The surface this antibody covers is mostly loops, where hydrophobic side chains lie among acidic and basic ones, with a short stretch of helix alongside. It belongs to a bacterial DUF433 domain-containing protein, and the binder is an Fv. Every structure and outcome here is a prediction, and none rests on a binding measurement.

Target sequence: MEHLMIERNPEIMFGKPVIKGTRITVEFLMRKLADGFTVDEILEMYPHLSLAQILAAFAYAADIIANEIVIEAA

Starting Fv: VH: EVQLVESGGGLVQPGGSLRLSCAASGFTVDDHDIHWVRQAPGKGLEWVAYIFLFYSKTSYADSVKGRFTISADTSKNTAYLQMNSLRAEDTAVYYCARGSLMSDGDFDYWGQGTLVTVSS VL: DIQMTQSPSSLSASVGDRVTITCRASQSIGNYLAWYQQKPGKAPKLLIYSASSLESGVPSRFSGSRSGTDFTLTISSLQPEDFATYYCQQGTDSNMSFTFGQGTKVEIK

Predicted complex (target, then binder):
């Protein structure tokens, strides 16, 4: 699946997937949710983010999991 | 409501040590890169070090490598700069600054600064 | 190591003047350049990020532009509160080389 709002740039966050045009990694957003922050709380903390950008990070993460080549000794 | 407040500056002799604090409010110190930038009297700005605790990243300017150590304490929402083997050329106002998450390489909030004087 | 050469070192201007300050990078830095304003006894304040994007709350008389490795800060009509020292700054996560220009002092003519 194509992820138009997510980019990897070796000069930004060491090449980690980020919301395009920011330093906010998909990893950062997933960790905030795992720590119990809601999407609304994240939008309040980072008001320049949109809901669409957060949902794009979800879609990216889901696609990575769906297409993961599993090495069973993980 | 974002604030950064430096403290711990003072007079110290060459070869001495000093620890600066950067207390953050309005955001979690782990979630942003925190930078130290210094300014010698009558001179320009010089970047010193940063920590981005979420990503376990630190970096130092060559002029301070091996002498200064940056760290952070999540429970106090505070970053620190441990300065050892101080020299006269380390005399400066030390600012802490927060890196923006919306763009790369810029500092969107700064503290008021704390003066470090290294003199015999 | 990336050097930022800022010019002029100082200038004198009157309220209403158009002021232009330049920085040249010693190598390509893309658009990863910020401009700061600093008044005596105060911390720097971010004006422009990503070479040309205006920080929130900064008056529209400030603008930034890029041509190759040359960067320009322009104040279209200088106001009394604009008398200050201005710094350019480059740096990215990957290069870990955060360097400032030497500054440009804008003084009352």
């Amino acid at each position: 699946m194509e992820h138009l709002m997510i980019e990897r740039n070796p000069e930004i966050m060491f090449g980690k997937p980020v919301i395009k045009g920011t330093r906010i990694t998909v990893e950062f957003l997933m960790r905030k949710l795992a720590d119990g922050f809601t999407v609304d709380e994240i939008l309040e903390m980072y008001p320049h983010l949109s809901l669409a950008q957060i949902l794009a990070a979800f879609a990216y993460a889901a696609d990575i999991i769906a297409n993961e080549i599993v090495i069973e000794a993980a | 409501e974002v604030q950064l407040v430096e403290s711990g500056g003072g007079l110290v002799q060459p070869g001495g040590s000093l620890r600066l604090s950067c207390a953050a409010s309005g955001f979690t110190v782990d979630d942003h890169d925190i930078h130290w930038v210094r300014q010698a009297p009558g001179k320009g700005l010089e970047w010193v070090a940063y920590i981005f605790l979420f990503y376990s990243k630190t970096s130092y300017a060559d002029s301070v490598k091996g002498r200064f150590t940056i760290s952070a304490d999540t429970s106090k929402n505070t970053a620190y700069l441990q300065m050892n083997s101080l020299r006269a050329e380390d005399t400066a106002v030390y600012y802490c600054a927060r890196g923006s998450l919306m763009s790369d390489g810029d500092f969107d909030y700064w503290g008021q600064g704390t003066l470090v004087t290294v003199s015999s | 190591d990336i050097q930022m050469t800022q010019s002029p070192s100082s200038l004198s201007a009157s309220v209403g003047d158009r002021v232009t300050i330049t920085c040249r990078a010693s190598q390509s830095i893309g658009n990863y350049l910020a401009w700061y304003q600093q008044k005596p006894g105060k911390a720097p304040k971010l004006l422009i990020y990503s070479a040309s994007s205006l920080e929130s709350g900064v008056p529209s008389r400030f603008s930034g532009s890029r041509s190759g490795t040359d960067f320009t800060l322009t104040i279209s009509s200088l106001q009394p509160e604009d008398f200050a020292t201005y710094y350019c700054q480059q740096g990215t996560d990957s290069n870990m080389s955060f360097t400032f220009g030497q500054g440009t002092k804008v003084e009352i003519k």

Binder residues are marked HC for the heavy chain or LC for the light chain, and unmarked residues are the target's. Numbering is sequential along each chain. Each mutant is made from, and compared with, the baseline, the best design so far.

At the start, R23 forms salt bridges with HC D33, HC D104 and LC D93, and hydrogen bonds with the backbone of CDR-H3. The aromatic residues of CDR-H2 cover M13, T25 and part of the helix, while the light chain meets the loop from E11 to F14.

What happens with HC D31E and LC Y32R/T92V? The mutant is predicted to be harmful. In CDR-H1, the longer HC E31 keeps the salt bridge to K32 and adds a hydrogen bond to Y46. LC R32 trades the tyrosine's contact with I12 for a salt bridge to E11, against which LC V92 also settles. These apparent gains do not explain the loss.

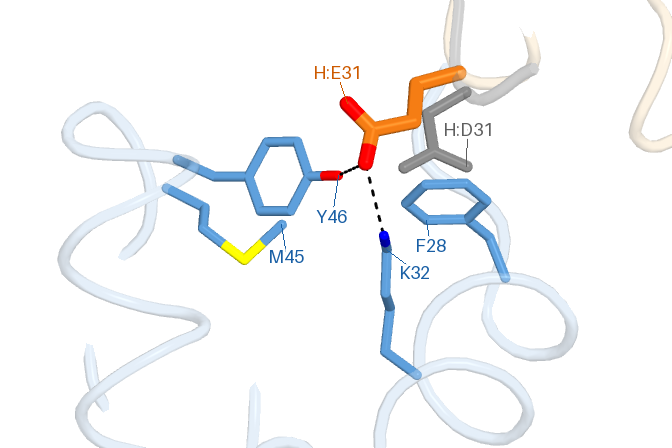
HC D31E is shown near F28, K32 and Y46, with the old side chain gray, the new one orange and target residues blue. Each close-up shows one of several predicted models, with close polar atoms joined by dashes; the text counts only contacts that most of the models share.

How does HC D31W/F52N/M102L fare? It is predicted to be very harmful, and the antibody cannot be placed reliably. The original residues pair with K32, cover M13 and touch T22 and H48, respectively. Any of the three replacements could be responsible.

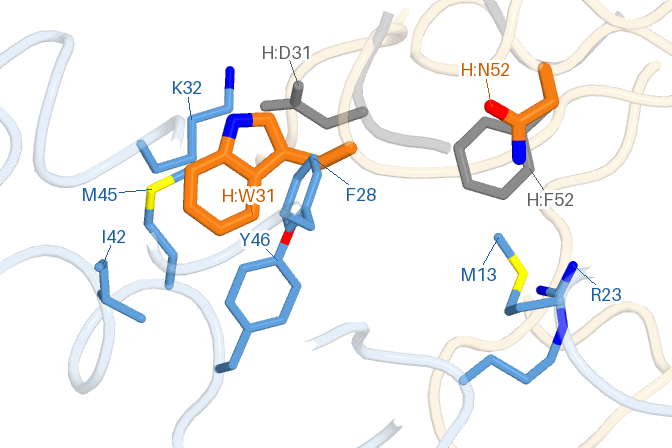
HC D31W/F52N is shown with M13, F28 and K32.

What about two arginines, LC Y32R/S94R? The pair is predicted to be helpful and enters the baseline. In CDR-L1, LC R32 leaves I12 for a salt bridge with E11. In CDR-L3, LC R94 adds another where serine merely touched E11. Matching this acid with positive charge probably accounts for the gain, although LC Y32R also appeared in a harmful mutant and neither replacement is tested alone.

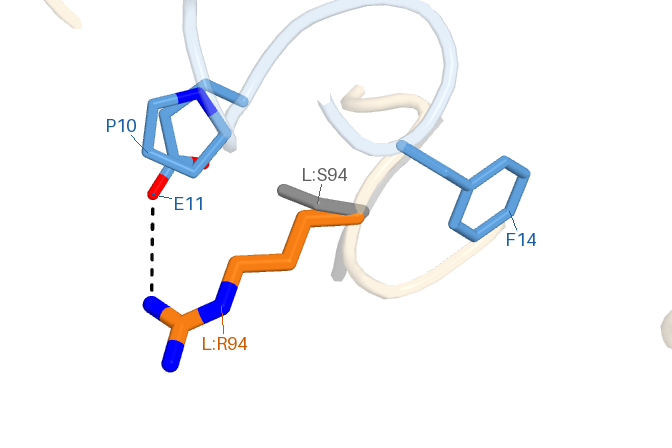
LC S94R is shown with P10, E11 and F14.

Where does HC D31T/H32L/Y55N lead? The predicted effect is very harmful, with no dependable model of the complex. HC H32 only grazes Y46 in the baseline, but HC D31 pairs with K32, and HC Y55 lies against M13 and K16 while hydrogen bonding to T25. Removing both the charge and the ring plausibly costs too much.

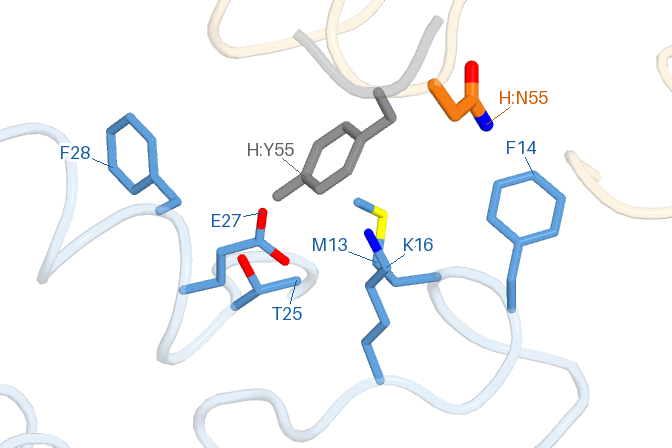
HC Y55N is shown with M13, K16 and T25.

What follows from HC F52S/S100T/L101I? This too is predicted to be very harmful, and the new contacts are uncertain. Serine lacks the ring that covers M13. HC S100 and HC L101 hold R23 through their backbone, which side chains branched at the beta carbon might distort.

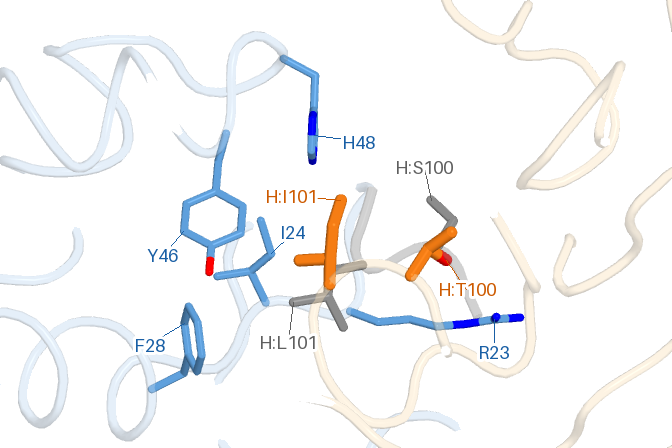
HC S100T/L101I is shown with R23, I24 and Y46.

And HC D31N/S100P? The prediction is again very harmful. Neutral HC N31 stays against F28 but loses the salt bridge to K32, while HC P100 keeps the backbone hydrogen bond to R23. The missing charge is a likely cause, though proline may also strain the loop.

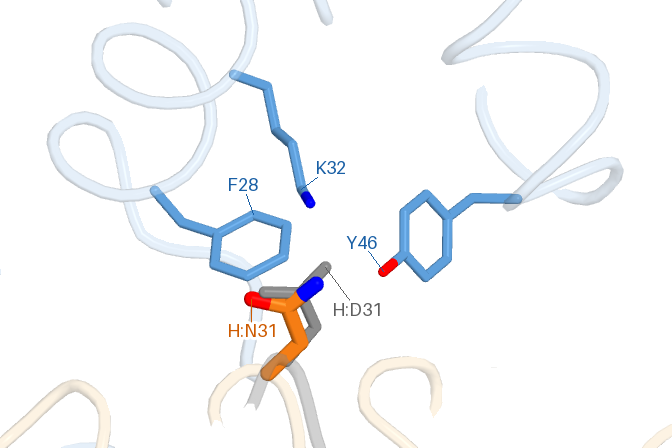
HC D31N is shown with F28, K32 and Y46.

What comes of HC Y55N/L101F/G105F with LC R94K? Together they are predicted to be very harmful. HC F101 adds contact with F28, and HC F105 reaches R23 where glycine had no steady partner. However, HC N55 lets go of K16 and T25, LC K94 lacks arginine's salt bridge to E11, and LC D93 loses its bridge to R23. Those losses seem to outweigh the added packing.

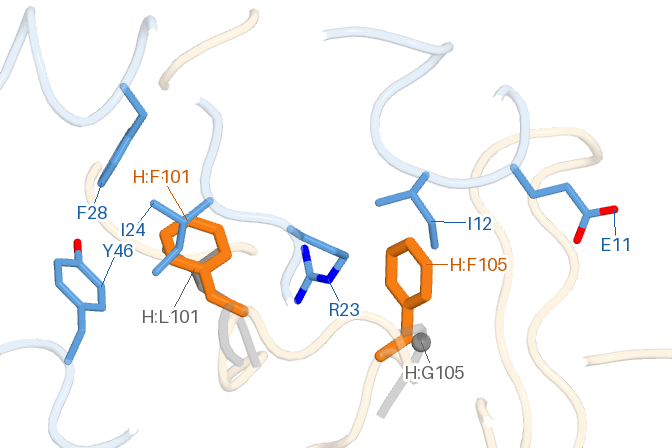
HC L101F/G105F is shown with R23, I24, F28 and Y46.

What does HC M102I/S103G do in CDR-H3? It is predicted to be harmless, bringing no real change, so the baseline stays. HC I102 keeps methionine's contact with H48 but not with T22, and HC G103 skims R23 as serine did. Neither original side chain appears essential.

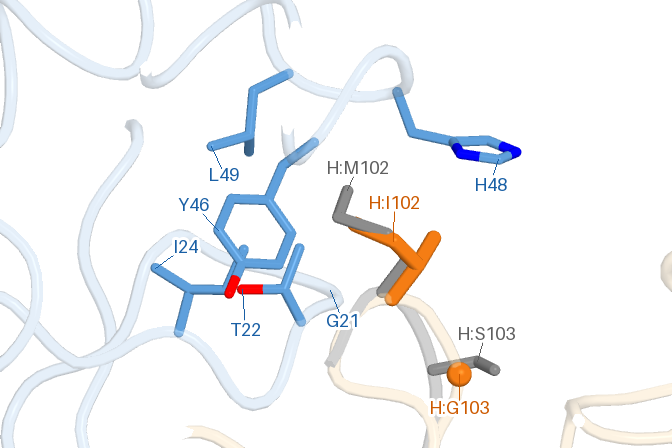
HC M102I/S103G is shown with T22, Y46 and H48.

How about HC F52N/Y55V with LC D93Y? The mutant is predicted to be very harmful and yields no trustworthy arrangement. All three original residues touch M13, and LC D93 also bonds to its backbone and pairs with R23. The replacements probably dismantle the enclosure around that methionine.

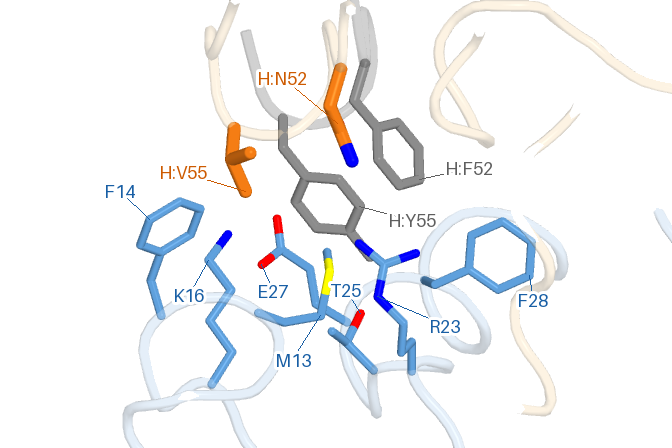
HC F52N/Y55V is shown with M13, K16 and T25.

What is the effect of HC S103G/G105P? It is predicted to be very harmful, leaving the binding geometry unresolved, although neither original residue has much contact to lose. Since HC S103G was tolerated earlier, suspicion falls on proline, whose ring may forbid the backbone shape CDR-H3 needs.

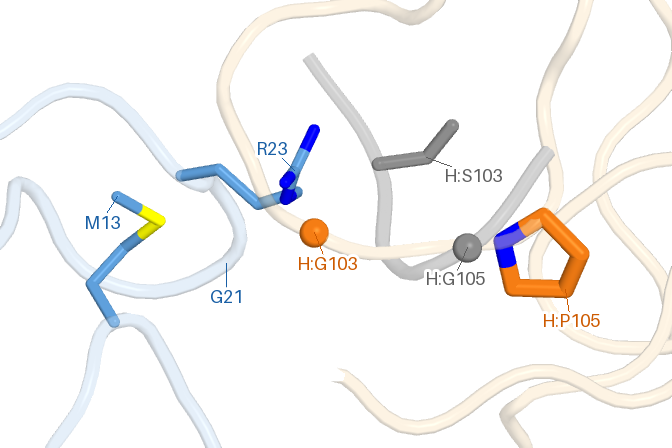
HC S103G/G105P is laid onto the earlier design's pose, with M13, G21 and R23.

What if HC M102I/S103G/D104Y joins LC R32M? This set is predicted to be harmless, about level with the baseline, and is not kept. HC I102 and HC G103 behave as before. HC Y104 rests on I12, G21 and T22, where aspartate only brushed I12 and R23 in the baseline. LC M32 touches E11 and I12 but gives up a salt bridge, so gain and loss may cancel.

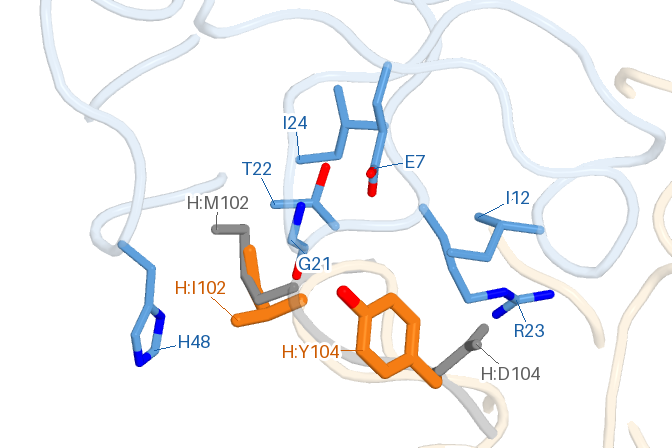
HC M102I/D104Y is shown with I12, G21, T22 and H48.

How does HC L101F with LC R94K/M96W compare? It is predicted to be harmful. HC F101 keeps leucine's contacts and adds H48, and LC W96 sits on F14 as methionine did. LC K94 touches P10 and E11 but again forms no salt bridge, suggesting that arginine's longer reach and forked tip suit this acid better.

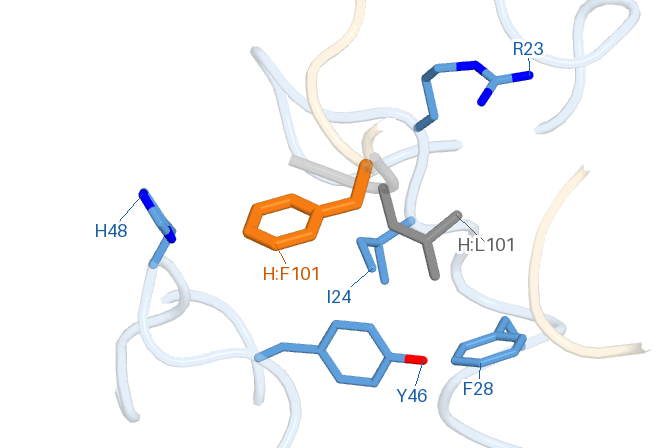
HC L101F is shown with I24, Y46 and H48.

What about HC M102I/D104Y/G105F with LC N95T? The combination is predicted to be helpful and becomes the baseline. HC Y104 covers I12 and G21 and makes a backbone hydrogen bond to R23, while HC F105 adds packing on I12 and R23 that glycine could not supply. HC I102 exchanges T22 for Y46, and LC T95, like the asparagine, has no lasting contact. LC D93 loses its bridge to R23 but bonds to the backbone of F14. The two rings probably help by burying I12, though no replacement is isolated.

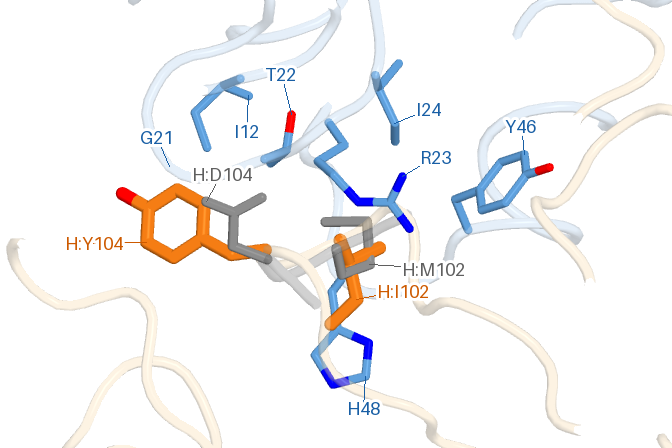
HC M102I/D104Y is shown with I12, G21, R23, Y46 and H48.

What results from HC Y50L with LC R32Y/M96L? These are predicted to be helpful, and all three are carried forward. The restored LC Y32 gives up the E11 salt bridge, stays against that residue and hydrogen bonds to N9. LC L96 keeps the contact with F14, while HC L50 loses only a glancing one. Nearby, HC Y104 trades its backbone bond to R23 for hydrogen bonds to E7 and the backbone of G21 and T22. The best residue at LC 32 may therefore depend on its neighbours.

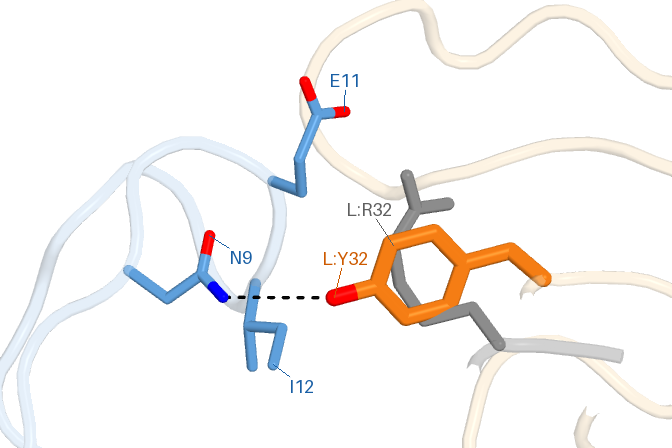
LC R32Y is shown with N9, E11 and I12.

Where does HC D33V/F105E with LC Y32H/L96I take the design? The predicted result is very harmful, with no reliable placement on the target. The heavy chain loses an acid that pairs with R23 and a ring that covers I12 and R23, which may be the main damage. The light chain's contacts with N9, E11 and F14 could also suffer.

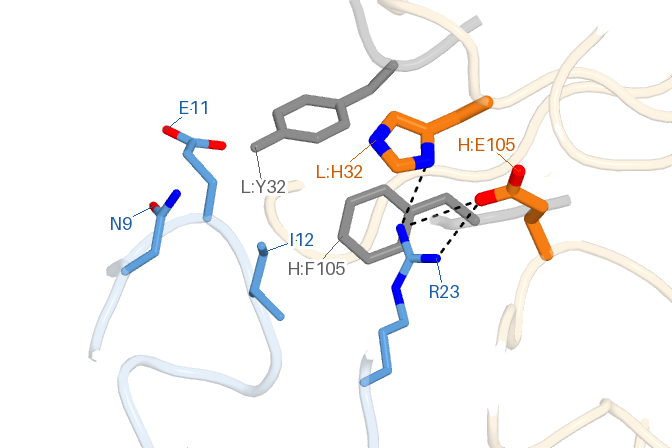
HC F105E and LC Y32H are shown with N9, E11, I12 and R23.

What happens with HC D31Y/D33E/Y104Q and LC T92V? They are predicted to be very harmful. HC E33 preserves the bridge to R23, but HC Y31 swaps the K32 bridge for a hydrogen bond to D35. HC Q104 keeps G21 and R23 while losing E7, I12 and T22, and LC V92 cannot make threonine's hydrogen bond to E11. Several losses probably add up.

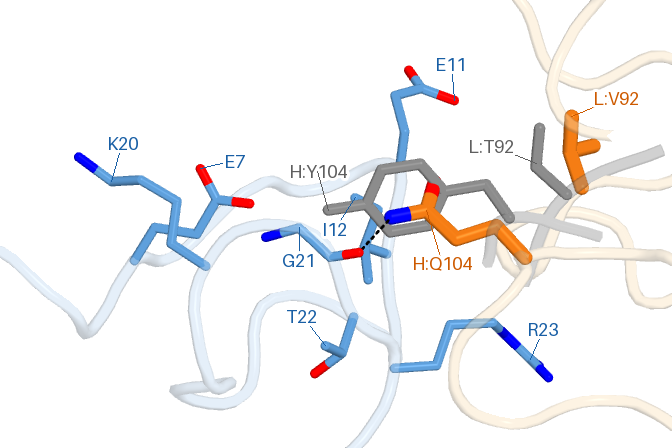
HC Y104Q and LC T92V are shown with E7, E11, G21 and R23.

How does HC F54T/Y104V fare? It is predicted to be harmful. HC T54 no longer reaches E27, F28 and R31 on the helix. HC V104 still touches T22 and R23 but has none of tyrosine's hydrogen bonds. Both sites seem to reward the reach of a ring, though their shares cannot be separated.

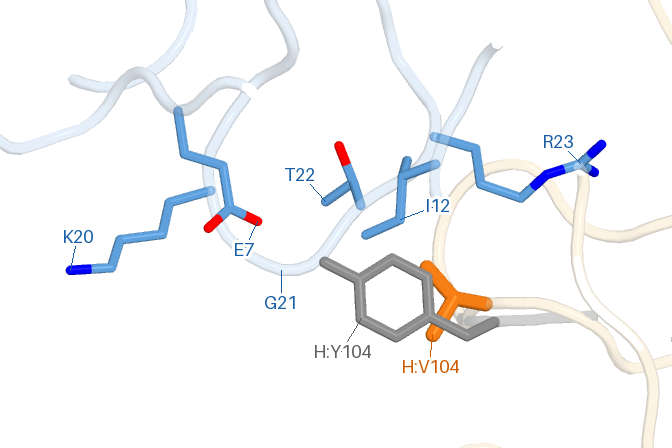
HC Y104V is shown with E7, I12, T22 and R23.

The best design carries HC Y50L/M102I/D104Y/G105F and LC S94R/N95T/M96L, with LC Y32 restored. It is predicted to be far better than the start, and its interface is modelled with confidence.

Final Fv: VH: EVQLVESGGGLVQPGGSLRLSCAASGFTVDDHDIHWVRQAPGKGLEWVALIFLFYSKTSYADSVKGRFTISADTSKNTAYLQMNSLRAEDTAVYYCARGSLISYFDFDYWGQGTLVTVSS VL: DIQMTQSPSSLSASVGDRVTITCRASQSIGNYLAWYQQKPGKAPKLLIYSASSLESGVPSRFSGSRSGTDFTLTISSLQPEDFATYYCQQGTDRTLSFTFGQGTKVEIK

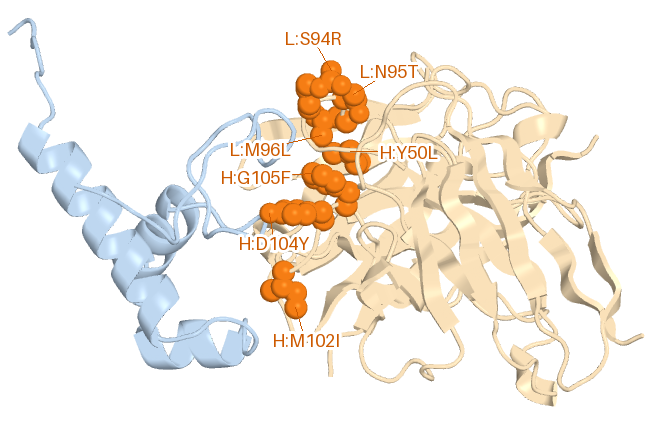
The whole final complex is shown with the target pale blue, the binder pale orange and side chains that differ from the start as orange spheres.

The predictions favor a binder that surrounds R23 with acids at HC 33 and LC 93 and with backbone hydrogen bonds from HC 100 and HC 101. They favor aromatic rings at HC 52 and HC 55 over M13, at HC 54 against the helix, and at HC 104 and HC 105 over I12, with tyrosine at HC 104 also reaching E7. Aspartate at HC 31 suits K32, arginine at LC 94 and threonine at LC 92 suit E11, and tyrosine at LC 32 meets N9. Medium hydrophobic side chains suffice at HC 102 and LC 96. Because the replacements come in groups, the warnings are inferences: avoid shrinking the interface rings, removing the acids that face R23 and K32, substituting lysine at LC 94, or putting proline at HC 100 or HC 105.